# Mutating a minibinder against the phosphatase YwlE

The binder covered a patch of the Clostridiaceae protein-arginine phosphatase YwlE built mostly from loops, with exposed aromatic rings and polar and charged groups nearby. The 94-residue minibinder met this surface chiefly through its first and third helices.

Target sequence: MKLLFVCTGNTCRSPMAQEIAKKVLAEKGIDAKVSSAGIYAFMGTSASENSLKVMEEIGLDLSNHMASLLDRKMLEENDIILTMTQGHKESIISSAPDFKDKIYTFGEYIGIGKDIIDPFGGSVDVYRSCRQQLEDYTYKLLEII

Starting binder: NRVFTFEEIKEAFQLFQTYALENGFDALIEIVQHTDDPEVVRYMLARIVRYYGKKIGFEEARKKLAKQDLTEEKKELARELIDKYERRAEERAQ

Backbone model:
Amino acid sequence: MKLLFVCTGNTCRSPMAQEIAKKVLAEKGIDAKVSSAGIYAFMGTSASENSLKVMEEIGLDLSNHMASLLDRKMLEENDIILTMTQGHKESIISSAPDFKDKIYTFGEYIGIGKDIIDPFGGSVDVYRSCRQQLEDYTYKLLEII
Amino acid sequence: NRVFTFEEIKEAFQLFQTYALENGFDALIEIVQHTDDPEVVRYMLARIVRYYGKKIGFEEARKKLAKQDLTEEKKELARELIDKYERRAEERAQ
Repeated sequence: MKLLFVCTGNTCRSPMAQEIAKKVLAEKGIDAKVSSAGIYAFMGTSASENSLKVMEEIGLDLSNHMASLLDRKMLEENDIILTMTQGHKESIISSAPDFKDKIYTFGEYIGIGKDIIDPFGGSVDVYRSCRQQLEDYTYKLLEII
Repeated sequence: NRVFTFEEIKEAFQLFQTYALENGFDALIEIVQHTDDPEVVRYMLARIVRYYGKKIGFEEARKKLAKQDLTEEKKELARELIDKYERRAEERAQ
């Protein structure tokens, strides 16, 4: 199974979601390939400092992350596309409506409905809350897949 | 609002990042003009301002962004971001 997490820039939310999901799914013995991209990513950009900090707190390392710009090939190659927000989902479907049946918000996919909070420009505490939300959602994802 | 294809977005970003050309700036601004999502607008403007401010200086970036066909809300946000990144650049130079 191939999962793709998508946010705006691929420097804050989706890199954290990617590494949390890799860890959690591996712990449960689930064979999954996990990746991330941004709809408007400045390609090659490192993960934000606050994302690095809060992920280090849980023993995960984003220091080698490089932002990837979402493209059609990524939509083709992945089985499930999980966006951080409804706005992300709508933006992708507008550009690539033929993939609409693969594309969900993370919240929608797990049956909770709430979008992932955008930490961009915020304090480390906002990033930590975002990371916690992503952790919680990823454990609920185990019940679906 | 205009729907941009993945290839249009990729080309705009490549022009801006690889060549730092006026064409790349204009292409990214066109995306911002046609984007309604406040999160996307903030993110896009932050990256444009940071890249362009470093390349041509923040005063020139300020002049350039003030001339764009953007809503007053987007222009105000661009001014705030320019001020923010200019302050951060000055602080790191100390």

All structures and outcomes here came from computer models, not measurements. Each candidate was made from, and compared with, the working design, meaning the best so far. Mutations always refer to the binder.

## R47Y

Arg47, in helix 3, rested against target Phe42. Tyrosine there gave a better predicted binder and entered the working design. It reached target Phe120 as well as Phe42, probably offering these rings more nonpolar surface.

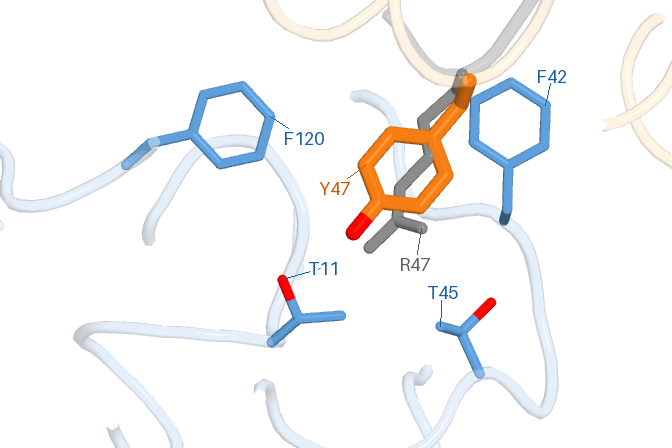
R47Y near target Phe42 and Phe120, with the old side chain gray, the new one orange and target residues blue. Each close-up shows one of several predicted models, with close polar atoms joined by dashes; the text goes by what most predictions agree on, which may be fewer bonds.

## F13Y+Y47W

Phe13, in helix 1, touched target Tyr40, Ala41, Phe42 and Leu69, while Tyr47 touched target Phe42 and Phe120. Enlarging both was predicted to destabilize the complex greatly. No reliable binding arrangement emerged, and neither mutation could be blamed individually.

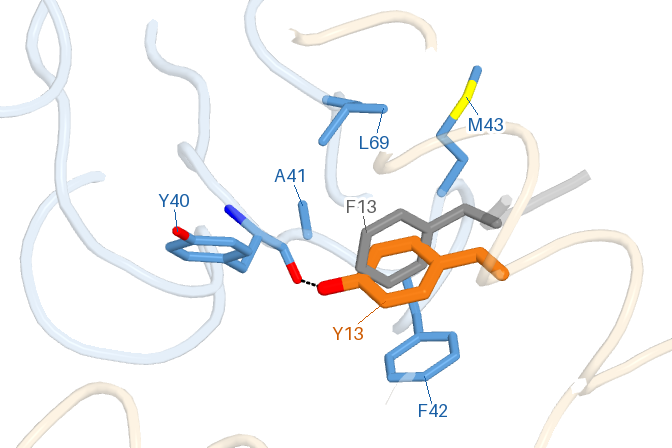
F13Y beside target Tyr40, Ala41, Phe42 and Leu69.

## Y47F

This mutation removed the hydroxyl from Tyr47, which lay against target Phe42 and Phe120. The candidate was inferior by the score. Phe47 retained only Phe42, and binder Phe16 and Leu28 lost that ring, suggesting that the hydroxyl had helped position the surrounding packing.

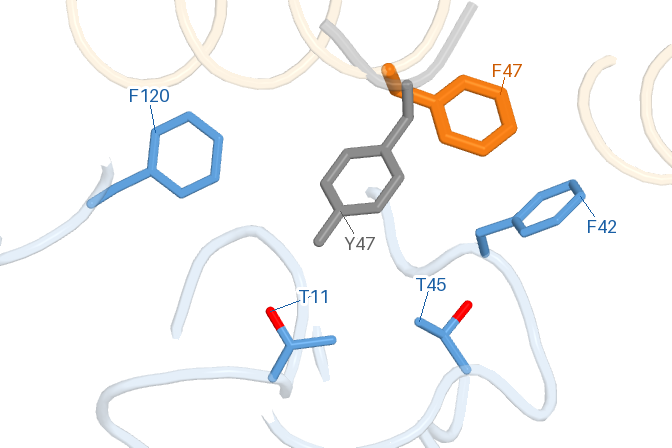
Y47F near target Phe42 and Phe120.

## F6M

Phe6, in helix 1, nestled among target Leu70, Asp71, Arg72, Leu75, Ser95 and Ala96. Methionine was expected to hurt badly. The binder could not be placed with confidence, perhaps because a flexible chain filled this site less well than a rigid ring.

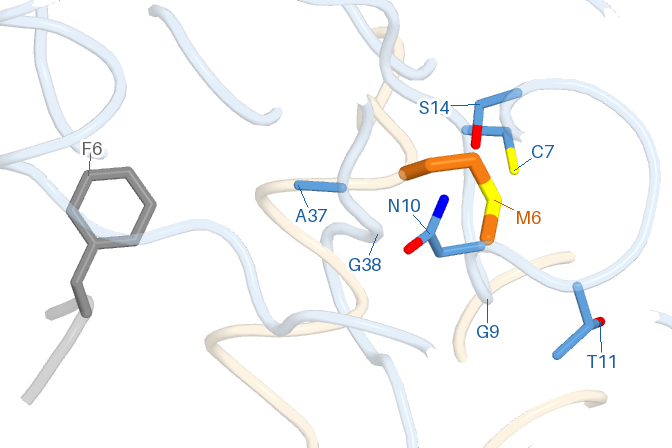
F6M overlaid on the earlier design's pose, with target Cys7, Gly9, Asn10 and Thr11.

## F4T

Phe4, in the N-terminal loop, hydrogen-bonded through its backbone to target Ser95. With threonine, the candidate was a much poorer predicted binder. The bond survived, so the contacts left the loss unexplained.

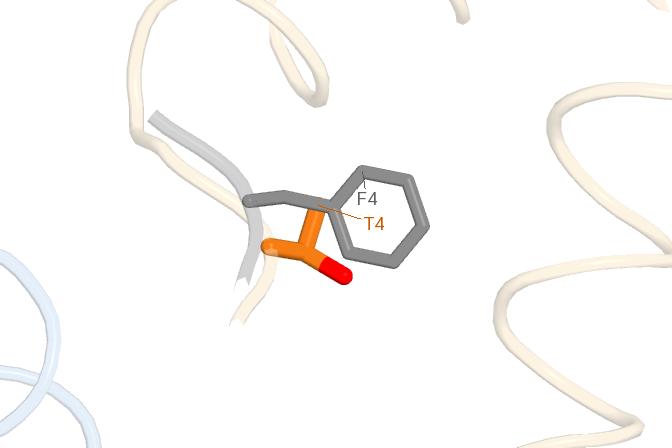
F4T, with no target residue close enough to draw.

## K10A+Y51W

Lys10, in helix 1, leaned on target Leu69. Tyr51, in helix 3, touched target Phe42 and hydrogen-bonded to Thr45. The double mutant was predicted to bind more weakly. Ala10 only grazed Leu69 and Trp51 made no consistent contact, so either could have been responsible.

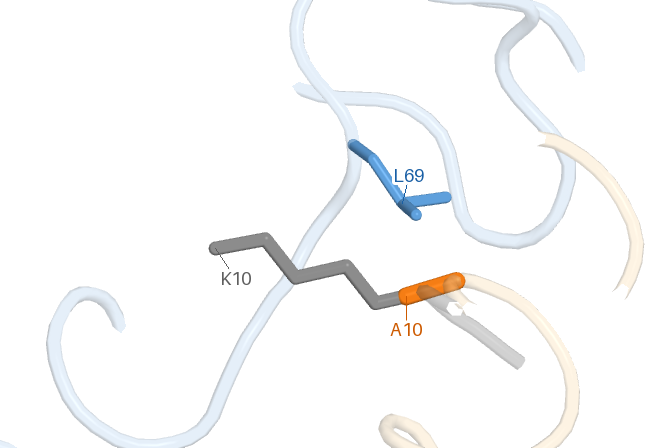
K10A beside target Leu69.

## K10R

Arginine preserved the positive charge of Lys10, whose only partner was target Leu69. It was predicted to stabilize the complex and joined the working design. Arg10 kept that packing, hydrogen-bonded to the Leu69 backbone and formed a salt bridge with target Asp71. Its broad guanidinium group plausibly served both partners at once. Elsewhere, binder Tyr43 gained hydrogen bonds to target Arg13 and Asp118.

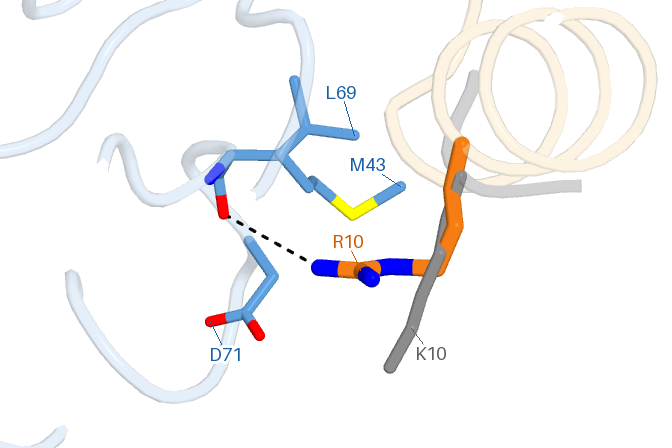
K10R near target Met43, Leu69 and Asp71.

## M44I

Met44, in helix 3, lay against target Tyr40. Isoleucine made a poorer predicted binder. It merely brushed target Tyr40 and Phe42, so the shorter, branched chain probably lacked the necessary reach.

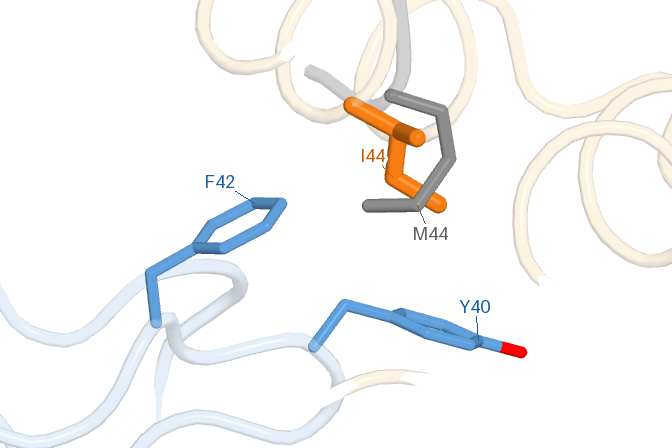
M44I beside target Tyr40 and Phe42.

## Y51R

Tyr51 contacted target Phe42 in the working design. Substituting arginine was expected to hurt. Arg51 found no lasting partner, and nearby binder Tyr47 lost a hydrogen bond to the target Tyr40 backbone. In these surroundings, arginine apparently could not replace the ring's packing.

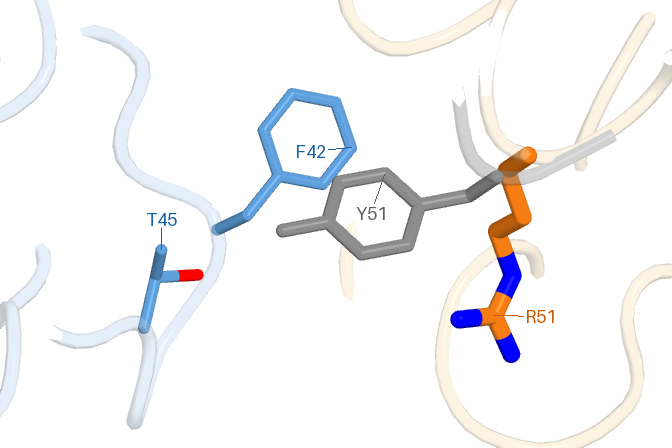
Y51R near target Phe42 and Thr45.

## F6Q

Glutamine replaced the Phe6 ring in the site lined by target Leu70, Leu75 and Ala96. The candidate was far inferior by the score and had no dependable modelled pose. Together with F6M, this suggested that the site needed ring shape as well as hydrophobicity.

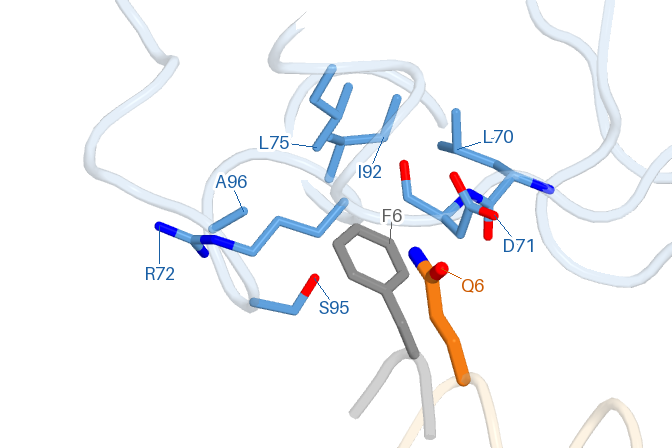
F6Q among target Leu70, Arg72, Leu75, Ser95 and Ala96.

## V40D

Binder Val40, in helix 3, sat against target Tyr40. Aspartate was predicted to destabilize the complex severely. No convincing arrangement was found, possibly because a carboxylate pressed against a ring gives up water without gaining a compensating partner.

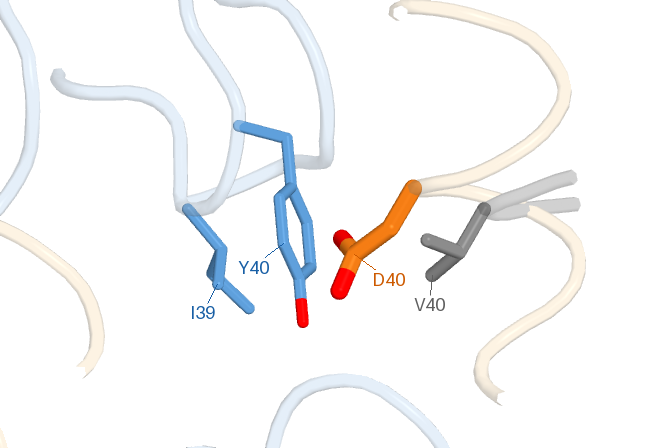
V40D overlaid on the earlier design's pose, with target Ile39 and Tyr40.

## Q17M+Y43F

Gln17, in helix 1, touched target Phe42 and Met43 and hydrogen-bonded to the Met43 backbone. Binder Tyr43, in helix 3, touched target Thr8, Gly9 and Phe120 and hydrogen-bonded to Arg13 and Asp118. The pair of mutations was predicted to weaken binding sharply. Both new side chains still packed against the target, but the hydrogen bonds were gone. That was a likely cause, although each mutation's share remained unknown.

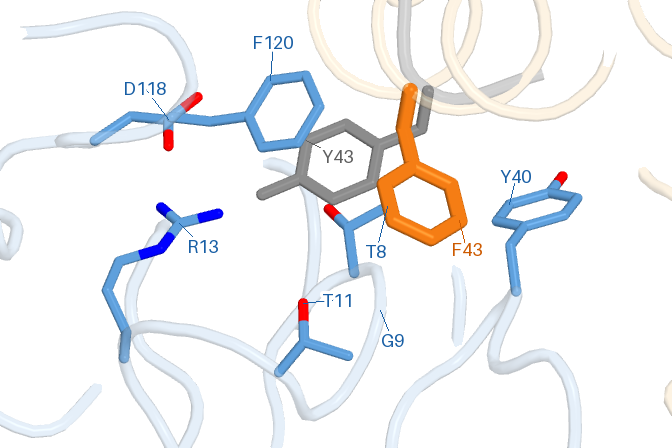
Y43F among target Thr8, Gly9, Arg13, Asp118 and Phe120.

## Q17Y

Here Gln17 alone changed, beside target Phe42 and Met43. Tyrosine produced a much poorer predicted binder, whose placement was uncertain. The bulky ring may have been unable to fit where the slender amide reached the target backbone.

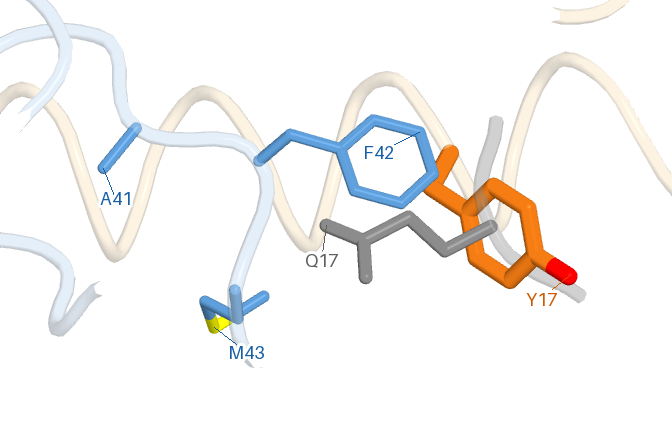
Q17Y overlaid on the earlier design's pose, with target Ala41, Phe42 and Met43.

## E39T

Glu39, in helix 3, hydrogen-bonded to target Thr8 and His88 and formed a salt bridge with Arg13, while lying near the like-charged Asp118. Threonine was expected to hurt greatly. It only touched Thr8, suggesting that the lost polar network outweighed any relief from repulsion.

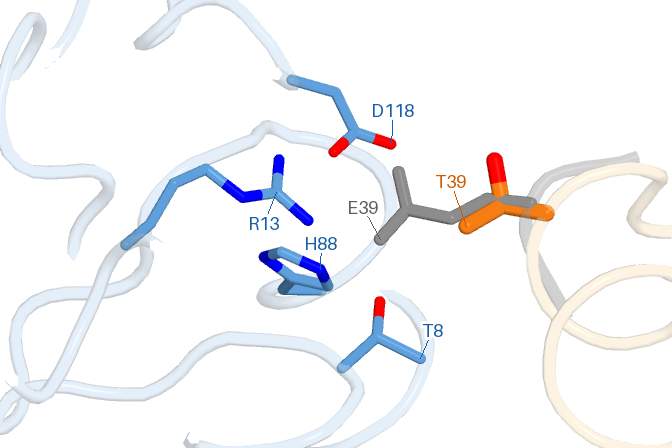
E39T near target Thr8, Arg13, His88 and Asp118.

## Y47Q+Y51R

Tyr47 contacted target Tyr40 and Phe42 and hydrogen-bonded to the Tyr40 backbone, while Tyr51, a helical turn away, touched Phe42. The double mutant was predicted to bind more tightly and became the working design. Both new residues lay against Phe42, and Arg51 hydrogen-bonded to target Thr45. Binder Leu28 and Tyr43 also met Phe42, though Tyr43 lost its bonds to target Arg13 and Asp118.

Because Y51R alone had been unfavorable, the slimmer Gln47 may have made room for arginine. Y47Q was never tested separately.

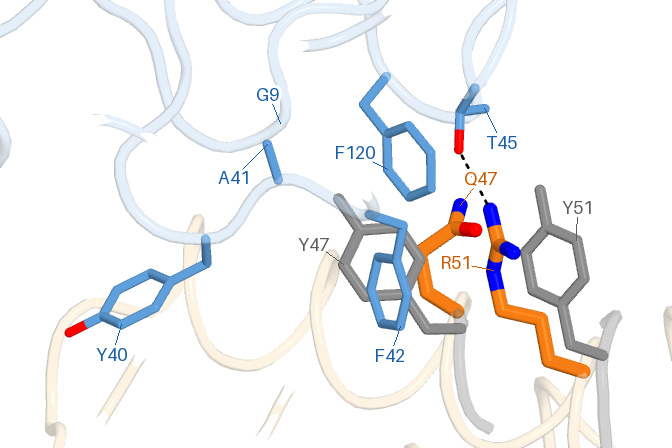
Y47Q+Y51R near target Tyr40, Phe42, Thr45 and Phe120.

## F13I

Phe13 now touched target Tyr40, Ala41 and Phe42. Isoleucine left predicted binding about unchanged and was not adopted. It traded Ala41 for target Leu69 while keeping both rings as partners, implying that a nonpolar chain could serve without being aromatic.

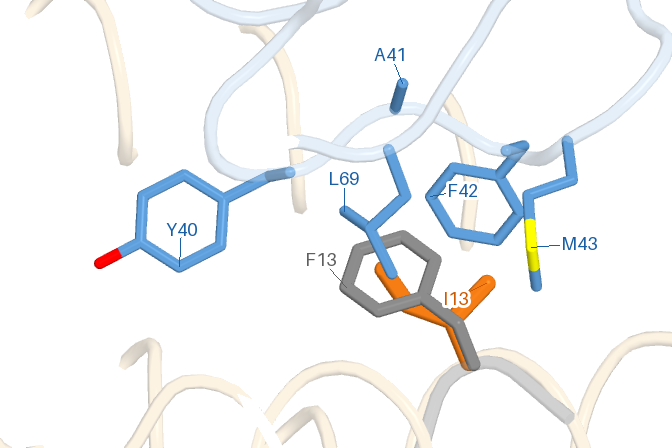
F13I among target Tyr40, Ala41, Phe42 and Leu69.

## F13Y

This mutation added a hydroxyl to Phe13, amid target Tyr40, Ala41 and Phe42. The candidate was far inferior by the score. Tyr13 kept those contacts and even hydrogen-bonded to the Tyr40 backbone, but binder Leu28 and Tyr43 lost target Phe42. Accommodating the hydroxyl may have cost more in desolvation and packing than the bond repaid.

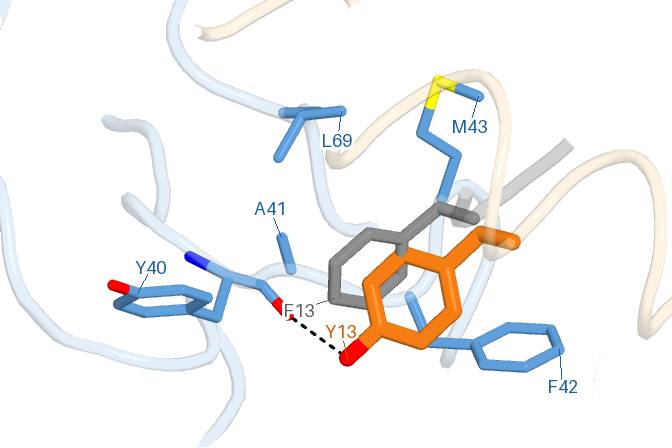
F13Y beside target Tyr40, Ala41 and Phe42.

## The resulting design

The best design was the Y47Q+Y51R candidate, which differed from the start by K10R+R47Q+Y51R. It was a far better predicted binder than the starting protein, with a confidently modelled interface. In this model Arg10 retained only its packing on target Leu69, so its earlier salt bridge was an uncertain explanation for the gain.

Final binder: NRVFTFEEIREAFQLFQTYALENGFDALIEIVQHTDDPEVVRYMLAQIVRRYGKKIGFEEARKKLAKQDLTEEKKELARELIDKYERRAEERAQ

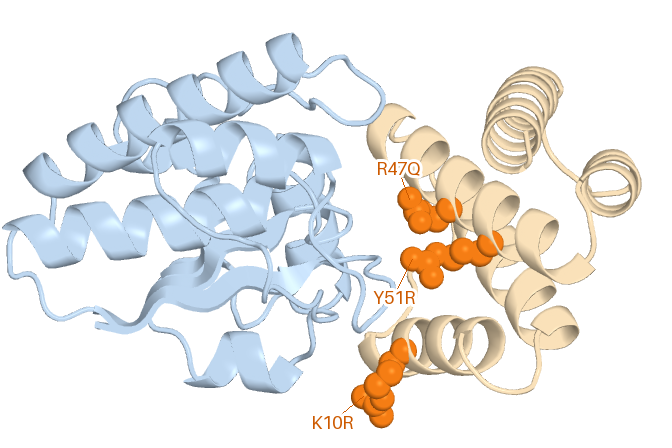
The final complex, with the target pale blue, the binder pale orange and side chains that differ from the start as orange spheres.

## What the target wants from a binder

The predictions favored close packing around target Tyr40 and Phe42. On the binder, this meant phenylalanine or isoleucine at 13, valine at 40 and methionine's reach at 44. They also favored Phe6 in the site around target Leu70 and Leu75, and Phe4 for reasons the contacts did not reveal.

Among polar binder residues, they favored Glu39 facing target Arg13, Thr8 and His88, Gln17 at the target Met43 backbone, and Arg10 beside target Leu69. Binder Tyr43 appeared worth keeping, although it was changed only in a pair. Arg51 was favored alongside Gln47 but not alongside Tyr47, so those positions were best chosen together.

The predictions argued against flexible replacements for Phe6, a hydroxyl at 13, a bulky ring at 17, a short neutral residue at 39, a negative charge at 40 and a shorter, branched chain at 44.